# Side-chain replacements in a minibinder against a DUF7768 protein

The starting design is a 68-residue minibinder that lays its second and third helices against a DUF7768 domain-containing protein from Eubacteriales. Nothing here is measured in a lab: both the structures and the effect of each replacement are computed predictions.

Target sequence: MKRVYICAPLSDNPNQDVIEAVRFGEYAMKECCAAPVVPHFHILMVNPKNDKETEQRKLANFSFLWMVDELWVFGDSWTDEMMEEISRAEMLKIPIKYHSDNKVKSILKKYGGILNEQCYK

Starting design: MKTAAERIDETYARYRERMERAGLPETARAMIASAYQSALYFARFGADPERAVRAGERLMDFLFERFR

The binder's second helix runs from target Met1 and Met29, past Phe41, His42 and Met45, to Gln56 and Ala60. Its third helix covers target Val22, Phe41 and Leu44, with an arginine making polar contacts toward each end.

## Candidate 1: Y41L

Y41L is predicted to be harmful. Binder Tyr41, on the second helix, rests against target Gln56 and Ala60. Leucine is shorter and may not span that surface, though the variant has no reliable pose to confirm this.

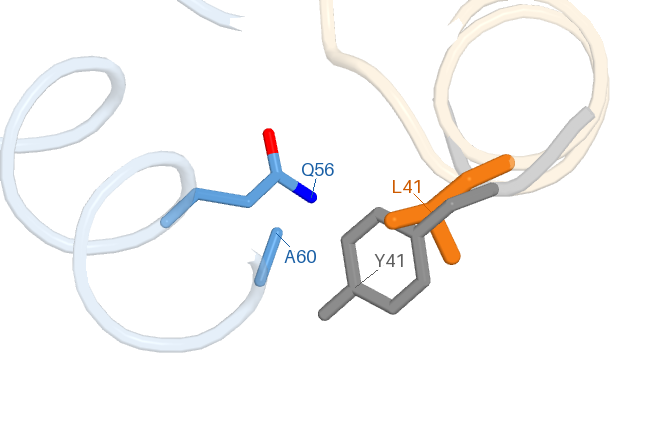
Y41L beside target Gln56 and Ala60, with the old side chain gray, the new one orange and target residues blue. Throughout, dashed lines are the polar contacts of just the one model drawn; only those that persist from model to model count as bonds in the text.

## Candidate 2: Y41F

With Y41F, the modelled interface deteriorates sharply. Phenylalanine keeps the ring that meets target Gln56 and Ala60, yet the binder cannot be placed with confidence. Leucine and phenylalanine both lack tyrosine's hydroxyl, suggesting that it matters, although no hydrogen bond to the target explains why.

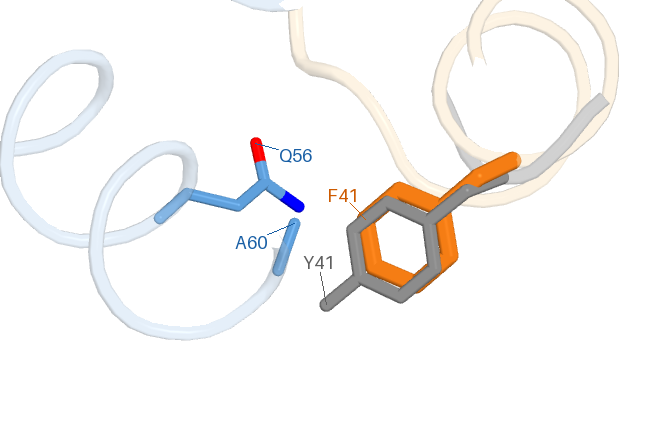
Y41F near target Gln56 and Ala60.

## Candidate 3: R51M

R51M makes the modelled interaction much weaker. From the third helix, binder Arg51 lies against target Met45 and Val46 and hydrogen-bonds to the Val46 backbone. Methionine can imitate arginine's nonpolar stem but cannot donate that bond, which may be why no convincing pose emerges.

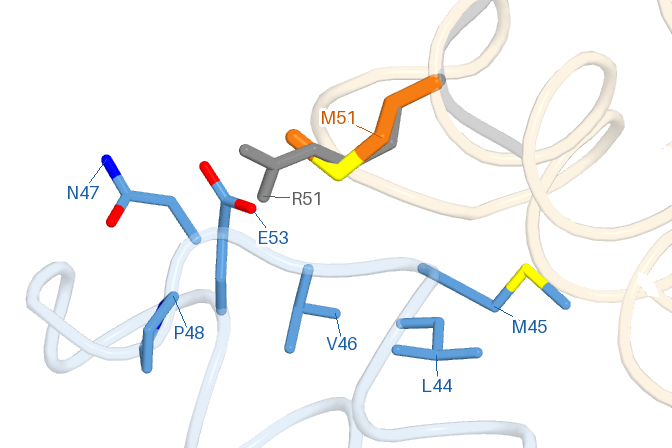
R51M, overlaid on the earlier pose, with target Met45, Val46 and Glu53.

## Candidate 4: F45N+R51W

Together, F45N+R51W are predicted to be very harmful. Binder Phe45, late in the second helix, bonds to target Gln56 through its backbone, as asparagine could in principle. Rigid tryptophan seems less able to copy Arg51's reach to target Val46. The placement is uncertain, however, and neither replacement can be singled out.

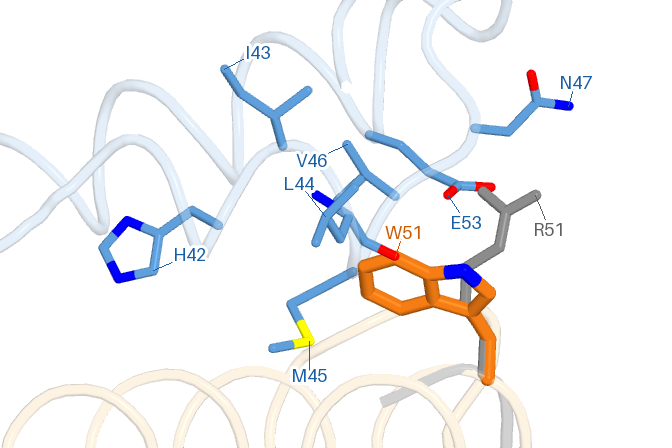
R51W, superimposed on the earlier pose, among target Leu44, Met45 and Val46.

## Candidate 5: A33E

The modelled interface improves with A33E. Neither alanine nor glutamate at this second-helix position touches the target consistently, so the contacts do not explain the gain. A33E is carried forward in the best design so far.

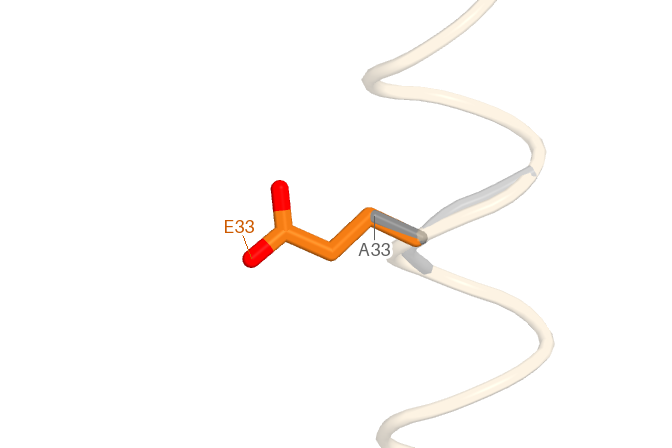
A33E, with no target residue close enough to be drawn.

## Candidate 6: Q37L

Q37L is predicted to be helpful. On the second helix, binder Gln37 and its successor both lean on target Phe64, but nonpolar leucine plausibly suits an aromatic ring better than an amide does. Elsewhere, binder Thr27 gains contact with target Ala35, and binder Ser38 with target Met45. Q37L is kept alongside A33E.

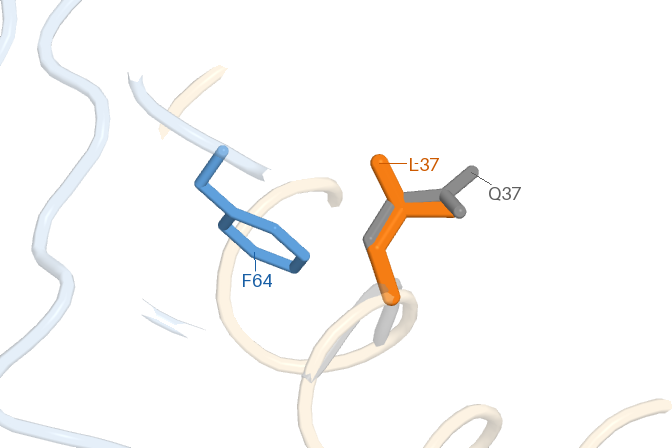
Q37L next to target Phe64.

## Candidate 7: S38I

The modelled interaction gets far weaker with S38I. Binder Ser38, midway along the second helix, hydrogen-bonds to target His42 and nestles against it and Met45. Isoleucine removes the hydroxyl and adds branched bulk, either of which could account for the lack of a dependable pose.

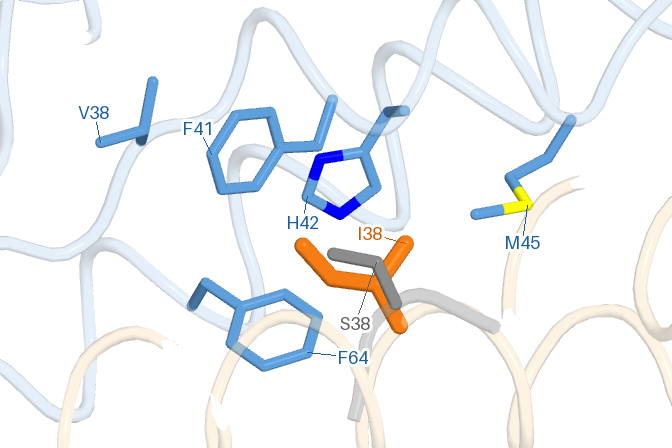
S38I amid target Phe41, His42 and Met45.

## Candidate 8: T27E

T27E is predicted to be strongly harmful. Early in the second helix, binder Thr27 sits among target Met1, Met29, Ala34 and Ala35. A longer, charged side chain probably fits poorly in these nonpolar surroundings, though the variant's position is unresolved.

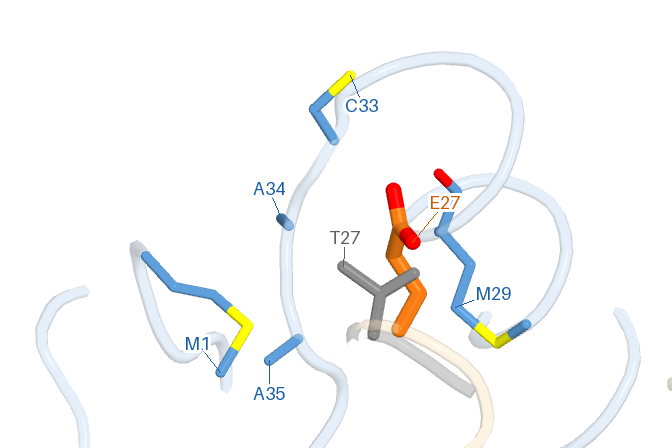
T27E, laid onto the earlier pose, near target Met1, Met29, Ala34 and Ala35.

## Candidate 9: S38L

Under S38L, the modelled interface deteriorates greatly, leaving no trustworthy pose. Leucine branches farther from the backbone than isoleucine, but it too is larger than serine and cannot hydrogen-bond to target His42. Moving the branch apparently solves nothing.

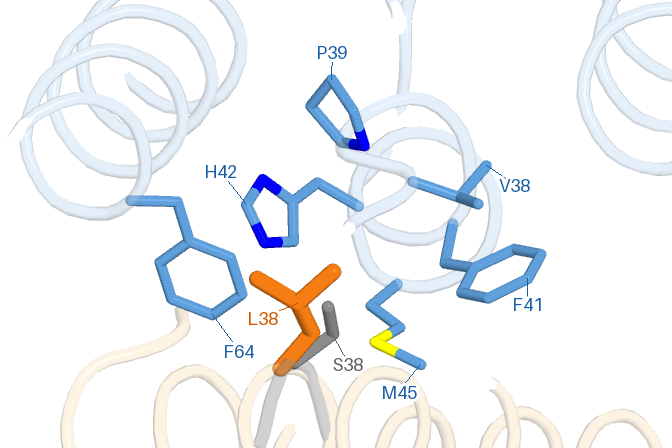
S38L, overlaid on the earlier pose, with target Phe41, His42 and Met45.

## Candidate 10: S38T

S38T leaves the modelled interaction much weaker. Threonine retains the hydrogen bond to target His42 and also touches target Phe41, but binder Leu37 loses target Phe64 and binder Ala39 loses target Met45. Keeping the bond is therefore not enough. Threonine, leucine and isoleucine are all bigger than serine, so limited room is the likeliest shared explanation.

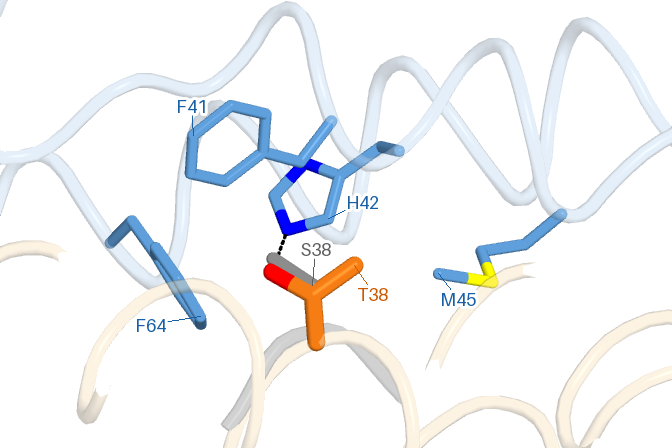
S38T with target Phe41, His42, Met45 and Phe64.

## Candidate 11: A30E+R66V

The pair A30E+R66V is predicted to be very harmful. Binder Ala30, on the second helix, touches target Met1 and Ala35, while binder Arg66, on the third, forms a salt bridge with target Glu26. The replacements put charge by a nonpolar patch and remove an ion pair. Either could contribute, and no clear pose settles the matter.

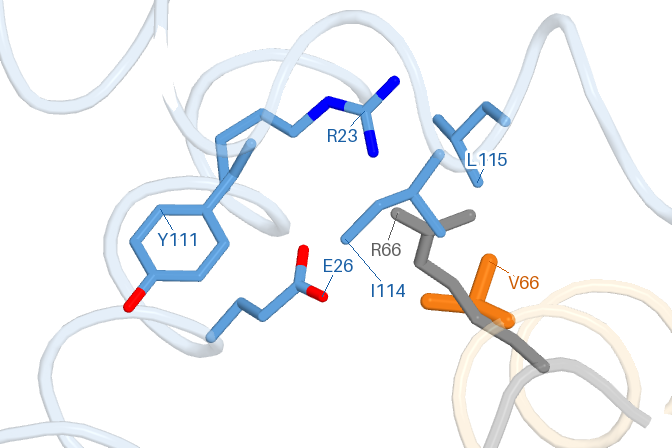
R66V near target Arg23, Glu26 and Tyr111.

## Candidate 12: F45V+R51L

F45V+R51L makes the modelled interface deteriorate severely, and the docking becomes uncertain. Leucine cannot supply binder Arg51's hydrogen bonds to the backbone of target Leu44 and Val46. Valine, a poor helix former, might also disturb the backbone bond to target Gln56. Their effects cannot be separated, but the result agrees with R51M.

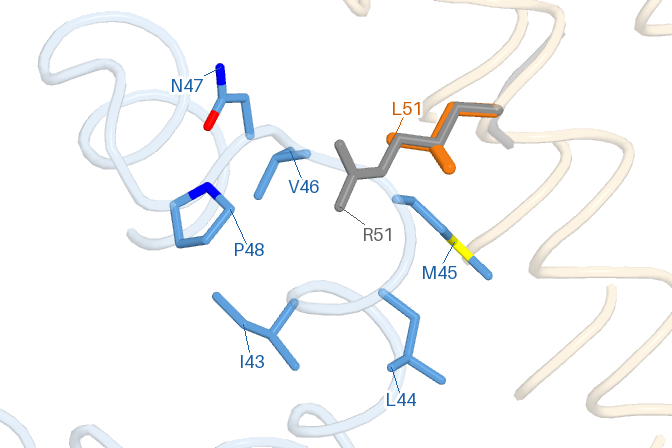
R51L, placed on the earlier pose, beside target Leu44, Met45 and Val46.

## Candidate 13: G46M+A52E

With G46M+A52E, the modelled interaction gets much weaker. Binder Gly46, in the loop between the contacting helices, only grazes target Gln56, and binder Ala52, on the third helix, meets target Met45. Losing glycine may strain the turn, or glutamate may sit badly against methionine. Without a credible pose, both remain conjecture.

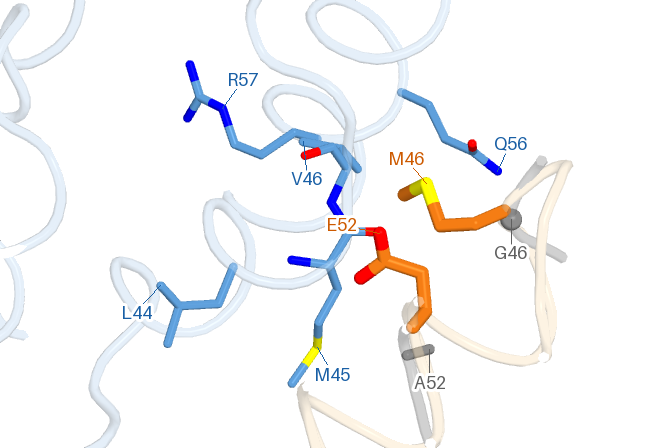
G46M+A52E, superimposed on the earlier pose, with target Met45, Val46 and Gln56.

## Candidate 14: R66K

R66K is predicted to be harmless, with no clear gain. Lysine preserves the salt bridge to target Glu26 and touches target Val22 instead of the like-charged Arg23. Either positive side chain seems to serve, and the best design so far retains arginine.

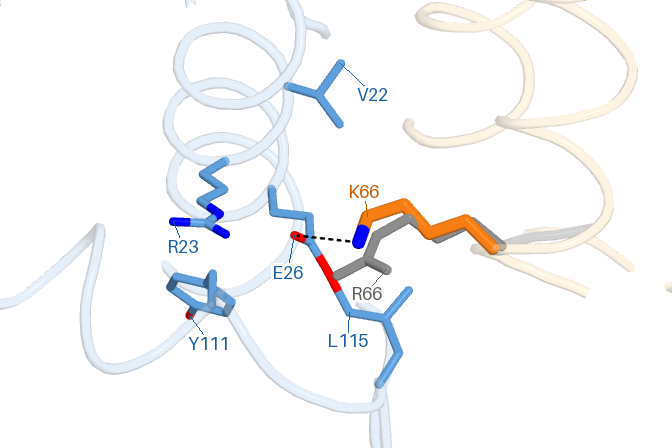
R66K among target Val22, Arg23 and Glu26.

## Candidate 15: F42H

The modelled interface deteriorates markedly with F42H. Binder Phe42, on the second helix, spans target His42, Met45, Val46, Gln56, Arg57 and Ala60. The new histidine hydrogen-bonds to target His42 but touches only that residue and Met45. A polar ring may be a poor match for this partly hydrophobic site, even with an added bond.

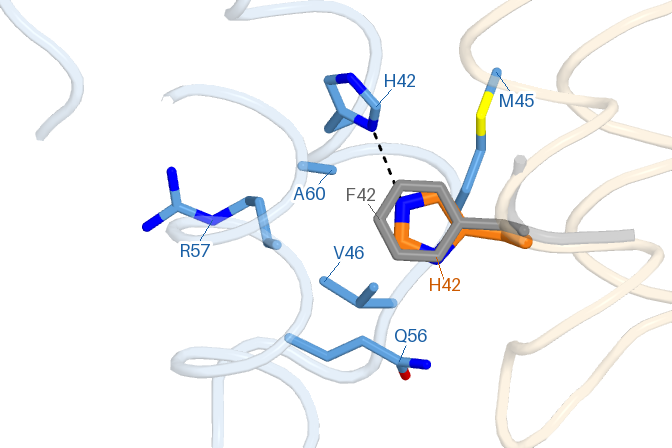
F42H with target His42, Met45, Val46, Gln56, Arg57 and Ala60.

## Candidate 16: F42M+A47P

The modelled interaction gets stronger with F42M+A47P. Binder Met42 touches only target His42 and Met45, but in the loop, Pro47 adds target Val46 and Gln56 to alanine's contact with Glu53. Binder Tyr41 gains target Phe64, while binder Thr27 loses target Ala34 and Ala35, and binder Met31 loses target Phe41.

Methionine covers the same residues as histidine did, so its nonpolar character, proline's wider contact or a stiffer loop may make the difference. Neither replacement is tested alone, and both are carried forward.

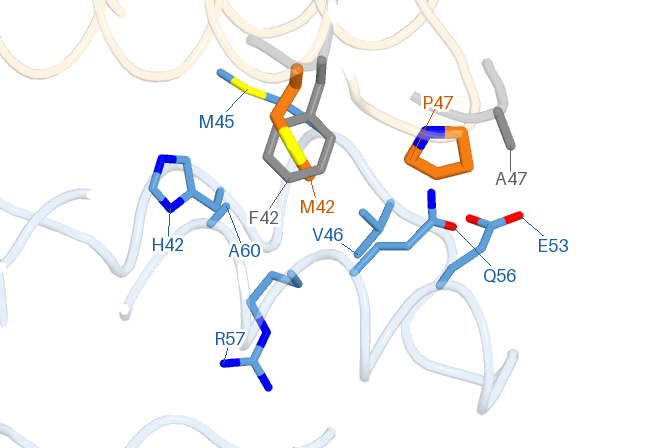
F42M+A47P beside target His42, Met45, Val46, Glu53 and Gln56.

## Candidate 17: S38L

On the updated design, S38L is again predicted to be very harmful, and no reliable placement is found. Before the replacement, binder Ser38 still bonds to target His42 and touches Met45. The nearby changes appear to leave this site no more tolerant of leucine.

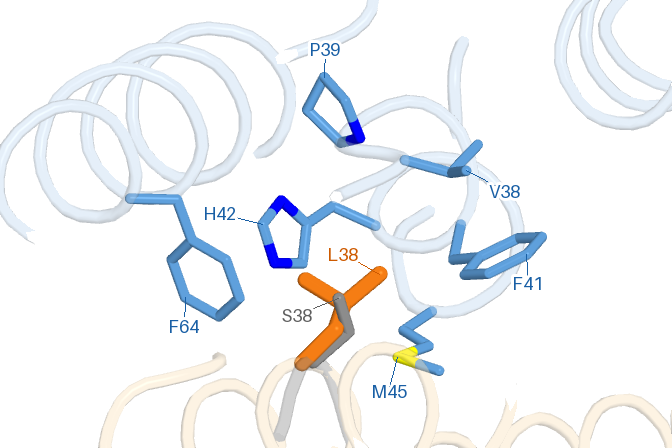
S38L, laid onto the earlier pose, near target Val38, Phe41, His42 and Met45.

## The final design

The best design overall carries A33E+Q37L+F42M+A47P. Its modelled interface is greatly improved over the start and is predicted with confidence.

Final sequence: MKTAAERIDETYARYRERMERAGLPETARAMIESAYLSALYMARFGPDPERAVRAGERLMDFLFERFR

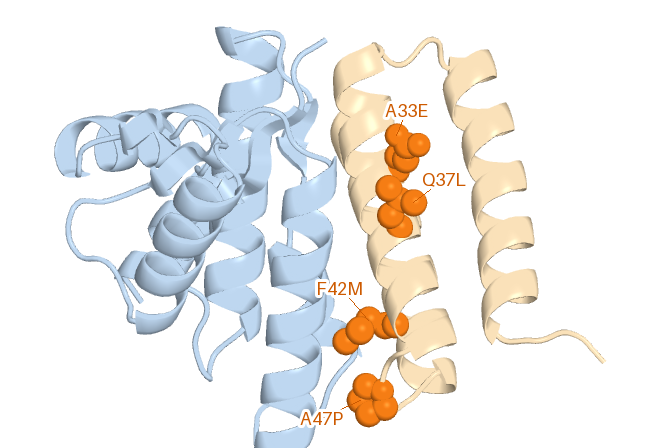
The whole final complex, with the target pale blue, the binder pale orange and side chains that differ from the start as orange spheres.

## What this target wants from a binder

The predictions favor a largely nonpolar face with a few precisely placed polar groups. Binder Leu37 covers target Phe64 and Met67, and binder Met42 and Pro47, favored as a pair, cover target His42, Met45, Val46, Glu53 and Gln56. Binder Met31, Ala35, Leu59, Leu63 and Phe67 extend the nonpolar surface, and Ser34 bonds to the backbone of target Val38, though these positions go untested.

Among the binder's polar residues, the predictions favor a small serine at 38 facing target His42, tyrosine at 41, and arginine at 51 to reach the backbone of target Val46. Position 66 accepts arginine or lysine opposite target Glu26. Glutamate at 33 is favored for no evident interface reason.

They disfavor extra bulk at binder position 38, glutamate at 27, histidine at 42, and replacing Tyr41 or Arg51 with nonpolar residues. A30E+R66V and G46M+A52E are disfavored as pairs, with their individual effects unknown. Chemical resemblance is an unsafe guide here: removing Tyr41's hydroxyl or adding a methyl to Ser38 is enough to weaken the modelled interaction greatly.